Engineer: How does an antibody grip a surface where greasy side chains lie among charged ones, across a helix and neighbouring strands? That is the problem at this site on ferrous iron transport protein A, from an unclassified Clostridium.

The target sequence is: MSIVDLRPGENGYIYNIKCDDKLSKRLLALGCIEGTKVTFKASAPLGDPVIINIRGFDLAIRKKDAKNIHIKEA

The starting antibody Fv is: VH: EVKLVESEGGLVQPGSSMKFSCTASGFTFSEAMMAWVRQVPGKGLEWVANIAPGLDLTDYLDSLKSRFIISRDNAKNILYLQMSSLKSEDTATYYCARISNGNALAYWGQGTTLTVSS VL: DIVMTQSQKFMSTSVGDRVSVTCKASQNIVFLLAWYQQKPGQSPKALIYSATSRASGVPDRFTGSGSGTDFTLTINNVQSEDLAYFCQQSLQFTLTFGGGTKLEIK

In silico complex, binder last:
């Protein structure tokens, strides 16, 4: 499952990240690794982008990229 | 208590270089995203740069990217701003800040003033 | 680049009044907006983050509202000091501030 399967306020735990190099580096720079808790915060009215919280940082990501962030449910 | 203390400011001539430091305490500096923000006297706030906790990942205001370098020393809990080729429009109070919830600047230093004048 | 516009640079009000400071983003920033208060000669102080959440120690007379492109800081029971208020967006860790709004207390 991925971040897009979460609803607002729901948490997931990072299992695998298959994003492009730029986004993957940004996530790693924020301390986002396997087992890191991620919270789905909200999305724009049209569903894109989505806002997630990782280690206290809010990050806007495209829905297409969110599909490549694989999680396990809490 | 979170505390951010910028180094002493100064008066320099155009074309000079200057380096500000910001000493941090009261939190785990190596895990924090840090920023520099400046303010021209009597004017609004202008973001200068961010530095992530990991990978030395940085972001800059585009107009300053070629002249300003943000860096950090996690062993000493110090944030730096190296400024080169200074211009009169760089005259401002410079604030060290920590990015926190909602990507807001929750903690600010007291500010340090750079004056670039002939 | 995301431009943040505070169309009212200066607002006259009185102690005890309710005042609304507005901020408009040039593109949708969802809820990634913060409000700051700055007193003359002091560093800015965060009031609101994530459009509606009060920062620690901030009294409930400060209320943030809005999402997308239109945001409002409501200040109930205005105090007797001249203060400046700034909005700030942080959609992808590049920060942009509005030009600021100063309250003049009569």

Analyst: It has to cover the nonpolar patches while leaving the charges paired or in water. All structures and binding outcomes here are computed, not measured. H: and L: mark the antibody's heavy and light chains, and unprefixed residues belong to the target. Numbering is sequential along each chain.

Engineer: Which way does binding move with H:D59F, L:F31Y and L:F93L?

Analyst: Sharply downward, in the prediction. In the starting design, our baseline, H:D59 forms a salt bridge with R26, L:F31 rests on K41, A42 and I51, and L:F93 meets R26, L30 and L59. The mutant has no reliable bound arrangement. Losing the charge pair may contribute, but the three effects can't be separated.

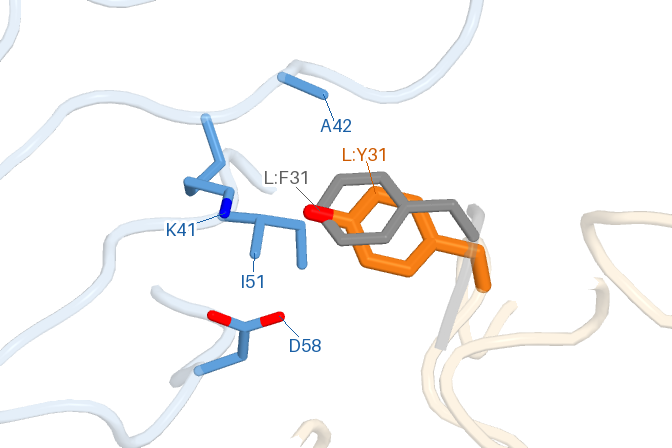
L:F31Y is shown near K41, A42, I51 and D58, with the old side chain gray, the new one orange and target residues blue. Each close-up shows one of several predicted models, with close polar atoms joined by dashes; the text goes by what most predictions agree on, which may be fewer bonds.

Engineer: Should H:L57M with H:N103D enhance or reduce affinity?

Analyst: It is expected to reduce it. Methionine keeps leucine's contacts with K25, R26 and A29, aspartate keeps asparagine's hydrogen bond to the D58 backbone, and H:A52 gains contact with A29. Those contacts don't explain the loss, though an acid beside D58 could be repelled.

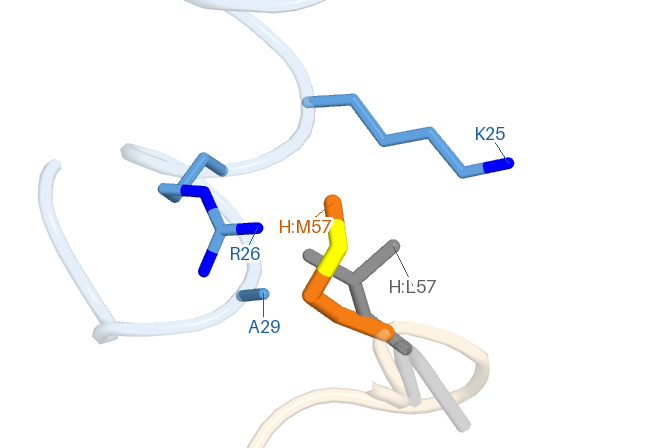
H:L57M is shown beside K25, R26 and A29.

Engineer: Is the mutant with H:P53F, L:V30I and L:L91I an upgrade?

Analyst: No, a large predicted downgrade. In the baseline, H:P53 lies against L30 and F57, L:V30 against A44 and I51, and L:L91 against A60. The mutant can't be placed with confidence. All three replacements are nonpolar, which suggests that shape matters as well as greasiness.

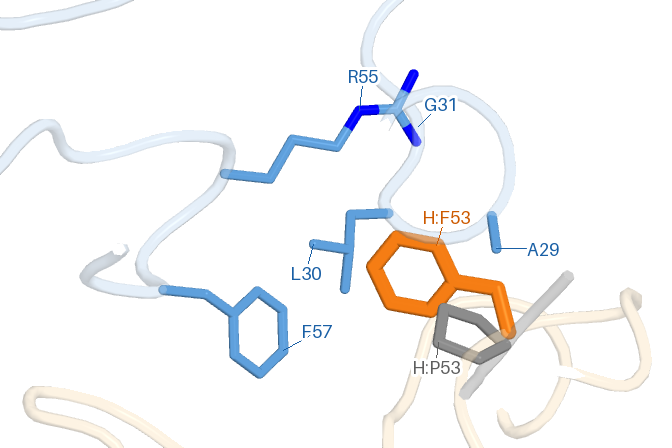
H:P53F is shown with A29, L30, G31, R55 and F57.

Engineer: Tell me what L:F93I alone does to affinity.

Analyst: It lowers predicted affinity greatly. The original CDR-L3 ring spans R26, L30 and L59, and with isoleucine no convincing complex emerges. A smaller, branched side chain probably can't cover the same surface, which also fits the earlier mutant carrying leucine here.

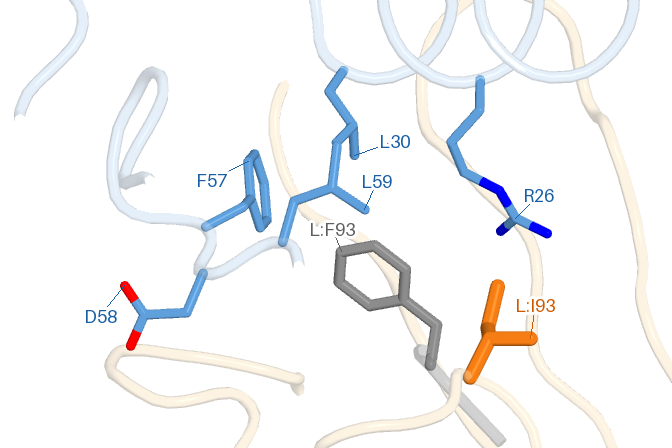
L:F93I is overlaid on the baseline pose near R26, L30, F57 and L59.

Engineer: Do L:Q92S and L:T94Q improve binding?

Analyst: Yes, a predicted improvement, and this mutant becomes the baseline. These positions flank L:F93, but neither holds a steady target contact before or after, so direct interactions don't account for the gain. An effect on the loop's shape is possible, from either mutation or both.

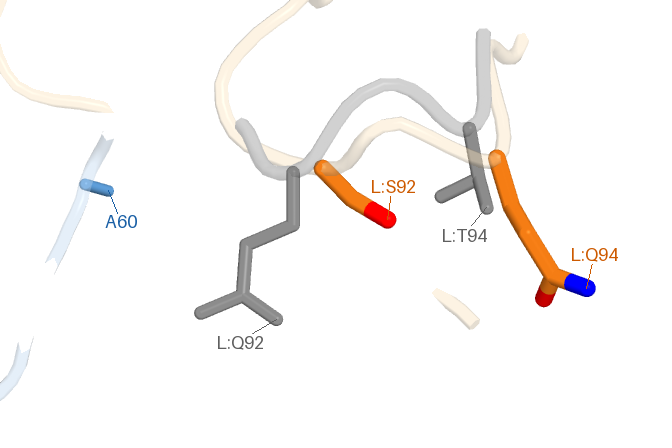
L:Q92S and L:T94Q are shown with A60.

Engineer: Which direction does binding take with H:L57F, H:G102P and L:V30L?

Analyst: Steeply downward, as modelled. The mutations enlarge H:L57 against the target helix and L:V30 against A44 and I51, and stiffen CDR-H3 where glycine grazes D58. No trustworthy pose results. Crowding or backbone strain could be responsible.

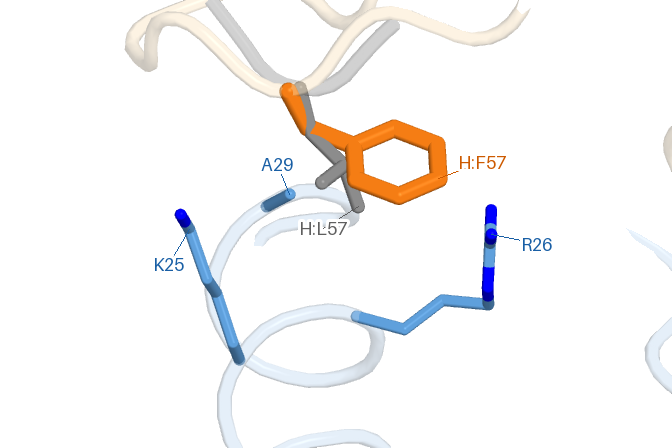
H:L57F is overlaid on the baseline pose beside K25, R26 and A29.

Engineer: Is H:G102N with L:V30Q likely to enhance or reduce affinity?

Analyst: It is expected to reduce it severely, leaving the binding geometry uncertain. Asparagine adds a side chain next to D58, while glutamine brings a polar amide to valine's nonpolar contact with A44 and I51. Either could be costly.

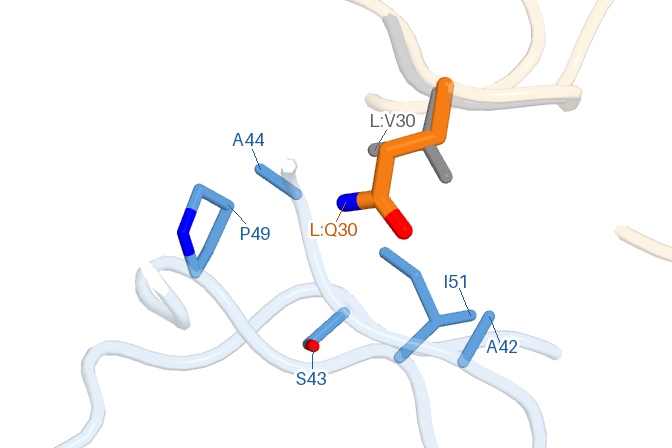
L:V30Q is overlaid on the baseline pose near A42, S43, A44, P49 and I51.

Engineer: Does H:P53T count as an upgrade?

Analyst: No, it is computed to be a major downgrade. In the current baseline the proline presses against F57, and the threonine mutant finds no dependable fit. Proline may both supply a compact nonpolar surface and hold CDR-H2 in shape, a combination that neither threonine nor phenylalanine offers.

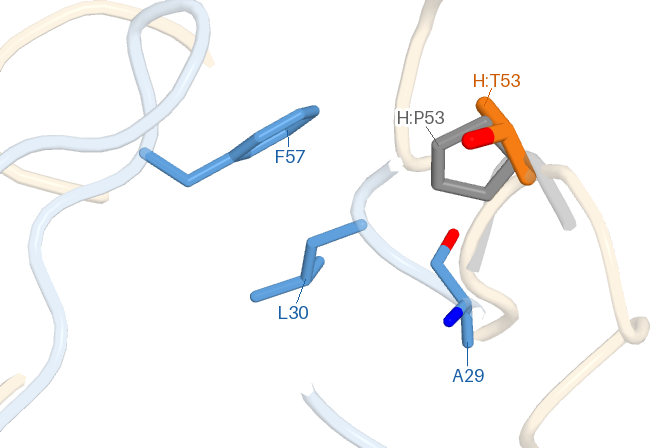
H:P53T is overlaid on the baseline pose near A29, L30 and F57.

Engineer: What do H:M33L, L:V30I and L:L32I do to affinity?

Analyst: They lower it sharply in the prediction. The baseline has H:M33 on F57, L:V30 on A44 and I51, and L:L32 on I51 and D58. The mutant's contacts can't be assigned reliably. These swaps look conservative, but altered branching or bulk may spoil a close fit.

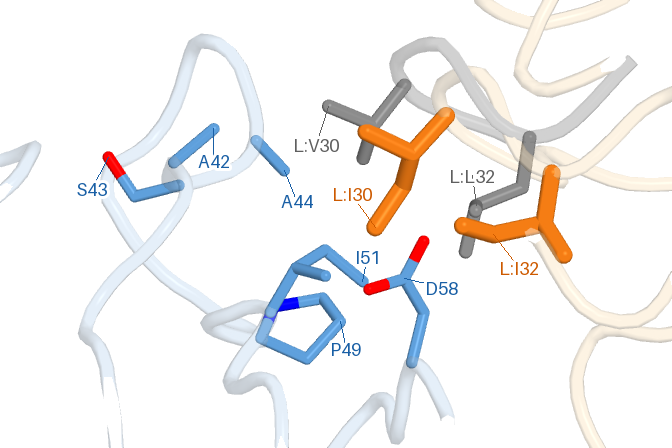
L:V30I and L:L32I are shown with target residues including A44, I51 and D58.

Engineer: Is H:G102A an improvement?

Analyst: No, a large predicted regression. Glycine only brushes D58, yet adding a methyl group leaves no credible complex. CDR-H3 may need glycine's small size or its unusual backbone angles, consistent with the mutants carrying proline and asparagine here.

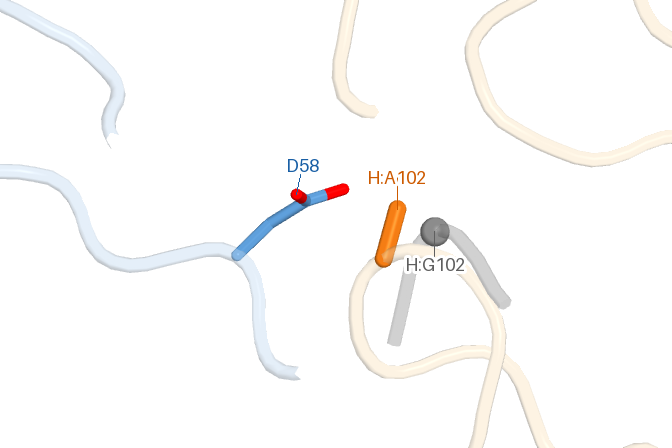
H:G102A is overlaid on the baseline pose beside D58.

Engineer: Does the mutant with H:L55M and L:L32I gain or lose affinity?

Analyst: It loses a great deal of predicted affinity. H:L55 ordinarily nestles against K25, L28 and A29 on the helix, and L:L32 against I51 and D58 on the strands. With both reshaped, the antibody's placement is uncertain, and neither mutation can be singled out.

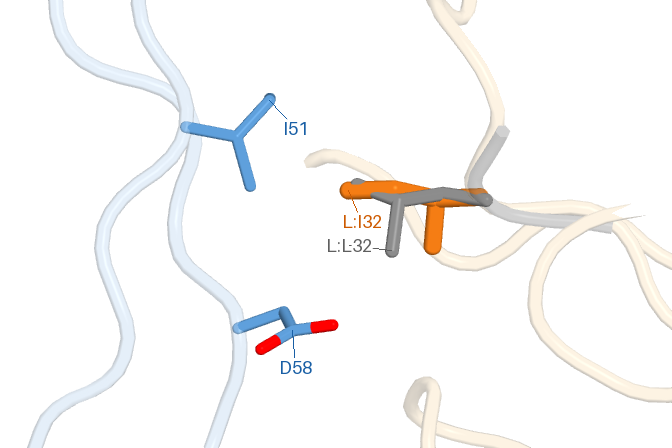
L:L32I is shown beside I51 and D58.

Engineer: Which way does H:L55Y alone move binding?

Analyst: Far downward, by the prediction. Leucine's fit against K25, L28 and A29 gives way to a poorly defined complex. Tyrosine is longer, flat and polar at its tip, so this patch seems to prefer leucine's compact aliphatic shape.

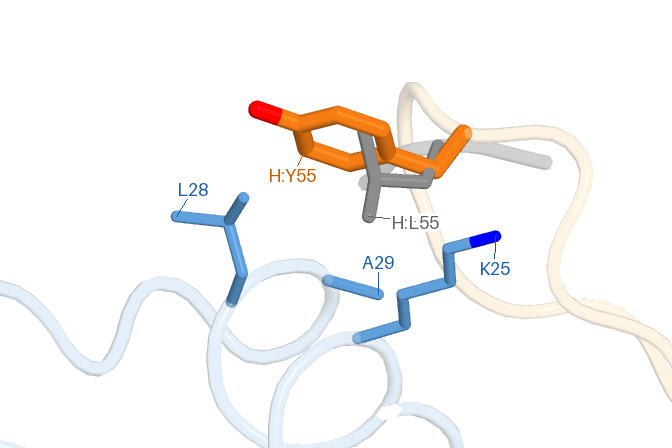
H:L55Y is shown with K25, L28 and A29.

Engineer: Would H:L57I be affinity-enhancing or affinity-reducing?

Analyst: It is expected to be strongly reducing. Leucine lies along K25, R26 and A29, whereas its isomer yields no reliable pose. Moving the branch next to the backbone may disturb the fit against A29 and the hydrocarbon stems of the two basic residues. A preference for leucine's shape also fits the methionine and phenylalanine mutants, although those carry other mutations.

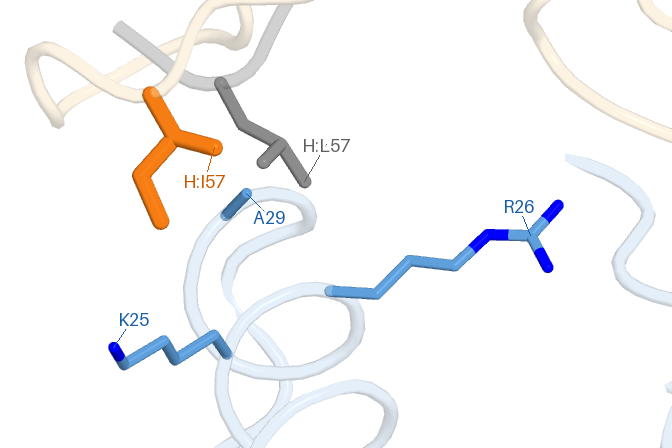
H:L57I is overlaid on the baseline pose near K25, R26 and A29.

Engineer: Is H:A52Y an upgrade?

Analyst: Yes, a predicted upgrade, and it joins the baseline. Alanine scarcely reaches A29. Tyrosine lies against R26, A29 and L30, and also hydrogen-bonds to R26. It probably fills unused space beside the helix, with a ring for the nonpolar surface and a hydroxyl suited to a polar partner.

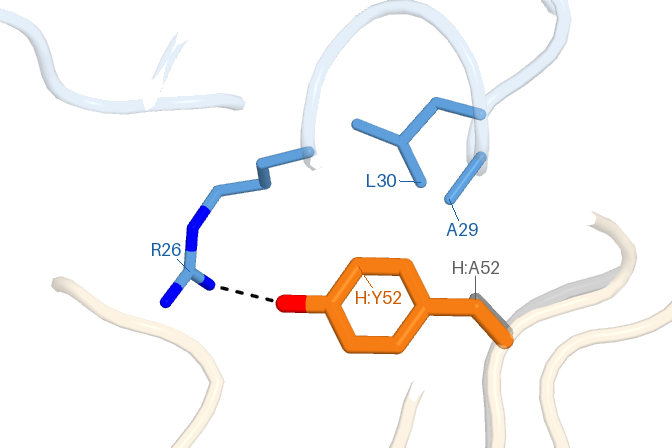
H:A52Y is shown with R26, A29 and L30.

Engineer: Tell me what H:G54F, H:I99Y and L:S53K do to affinity.

Analyst: They raise predicted affinity, and all three are carried forward. H:F54 keeps glycine's backbone-to-backbone hydrogen bond with A29 and adds packing against A29, L30, G31 and R55. Elsewhere, H:E31 gains a salt bridge to R55, while H:L55 loses contact with K25. The other two mutated positions have no steady target contact before or after. The phenylalanine is the most visible explanation, but its share isn't isolated.

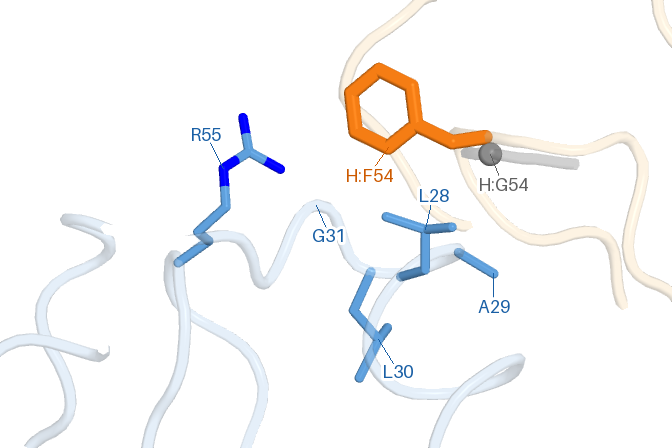
H:G54F is shown with L28, A29, L30, G31 and R55.

Engineer: Do L:F31D, L:L91I and L:Q94N improve on that baseline?

Analyst: No, predicted binding is about the same, so the baseline stays. Aspartate gives up the ring's contacts with K41, A42 and I51, and L:N94 loses glutamine's faint touch on R26. Meanwhile L:I91 keeps A60 and adds I51, and L:V30 picks up S43. The gains may offset the losses, or the L:F31 ring may contribute little.

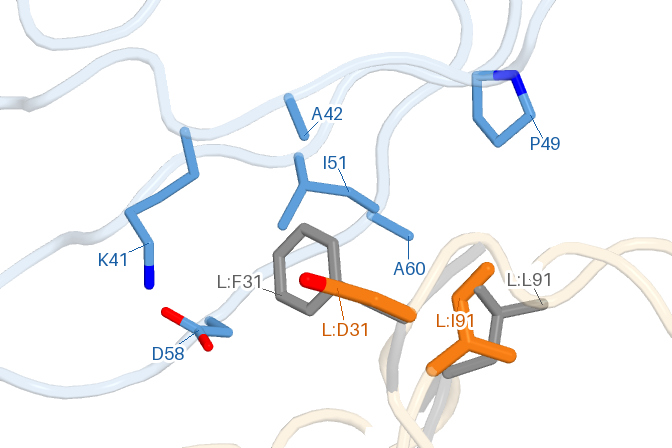
L:L91I and L:F31D are shown with target residues including K41, A42, I51 and A60.

Engineer: Does H:E31W gain or lose affinity?

Analyst: Neither, as modelled, and glutamate is retained. Its salt bridge with R55 is exchanged for glancing tryptophan contacts with R55 and F57. The bridge therefore seems dispensable, perhaps because water competes well for these charges.

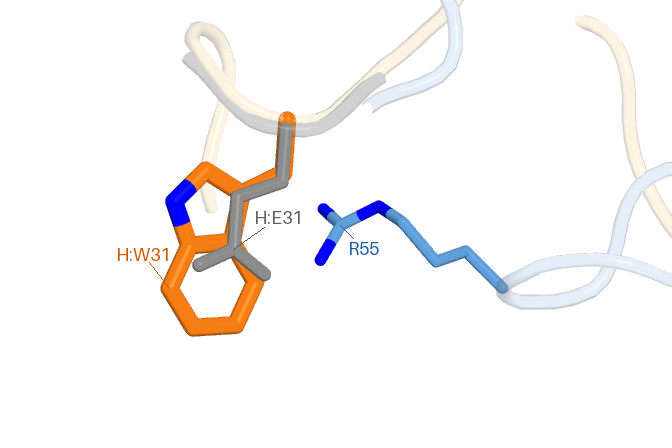
H:E31W is shown beside R55.

Engineer: Where does binding go with H:Y52R, H:L55A and H:D59E?

Analyst: Sharply downward in the prediction, with no dependable complex. Arginine replaces the tyrosine that hydrogen-bonds to R26 and covers A29 and L30, potentially bringing like charges together. Alanine removes most of the side chain facing L28 and A29, and glutamate lengthens the acid paired with R26. Any of these could contribute.

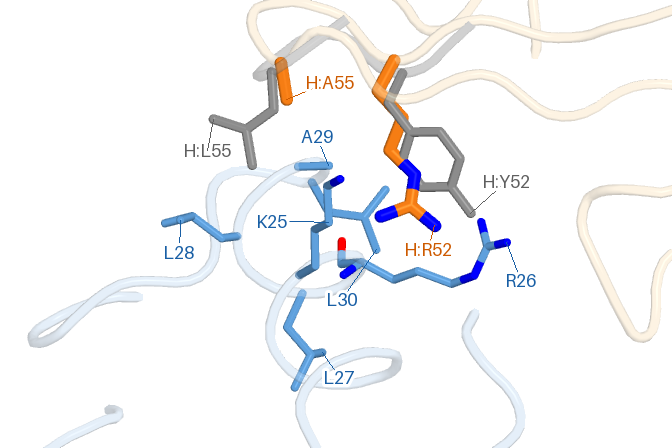
H:Y52R and H:L55A are overlaid on the baseline pose beside target residues K25 through L30.

Engineer: Which design comes out best overall?

Analyst: The one carrying H:A52Y, H:G54F, H:I99Y, L:S53K, L:Q92S and L:T94Q. It is predicted to bind far better than the start, and its interface is modelled with confidence.

Its sequence is: VH: EVKLVESEGGLVQPGSSMKFSCTASGFTFSEAMMAWVRQVPGKGLEWVANIYPFLDLTDYLDSLKSRFIISRDNAKNILYLQMSSLKSEDTATYYCARYSNGNALAYWGQGTTLTVSS VL: DIVMTQSQKFMSTSVGDRVSVTCKASQNIVFLLAWYQQKPGQSPKALIYSATKRASGVPDRFTGSGSGTDFTLTINNVQSEDLAYFCQQSLSFQLTFGGGTKLEIK

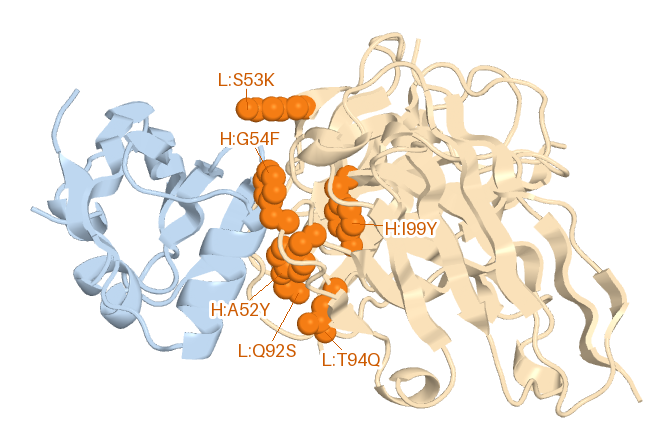
The whole final complex is shown with the target pale blue, the binder pale orange and side chains that differ from the start as orange spheres.

Engineer: So what does this target want from a binder?

Analyst: The predictions favor close coverage of the helix from K25 to L30 by CDR-H2. That means aromatic rings at H:Y52 and H:F54, with the cleaner evidence for tyrosine, and leucines at H:L55 and H:L57. They also favor proline at H:P53 against F57, the L:F93 ring against L30, F57 and L59, and glycine at H:G102.

Around that core, the favored design pairs H:D59 with R26, hydrogen-bonds H:N103 to the D58 backbone, and keeps nonpolar side chains at H:M33, L:V30 and L:L32, although these positions are only mutated in combination. H:E31, L:F31 and L:L91 appear more tolerant.

The predictions argue against reshaping the helix-facing leucines, even to an isomer, replacing that proline or glycine, or trading the L:F93 ring for an aliphatic group. They favor adding bulk where a small residue leaves room beside the helix, while preserving the shapes that already fit.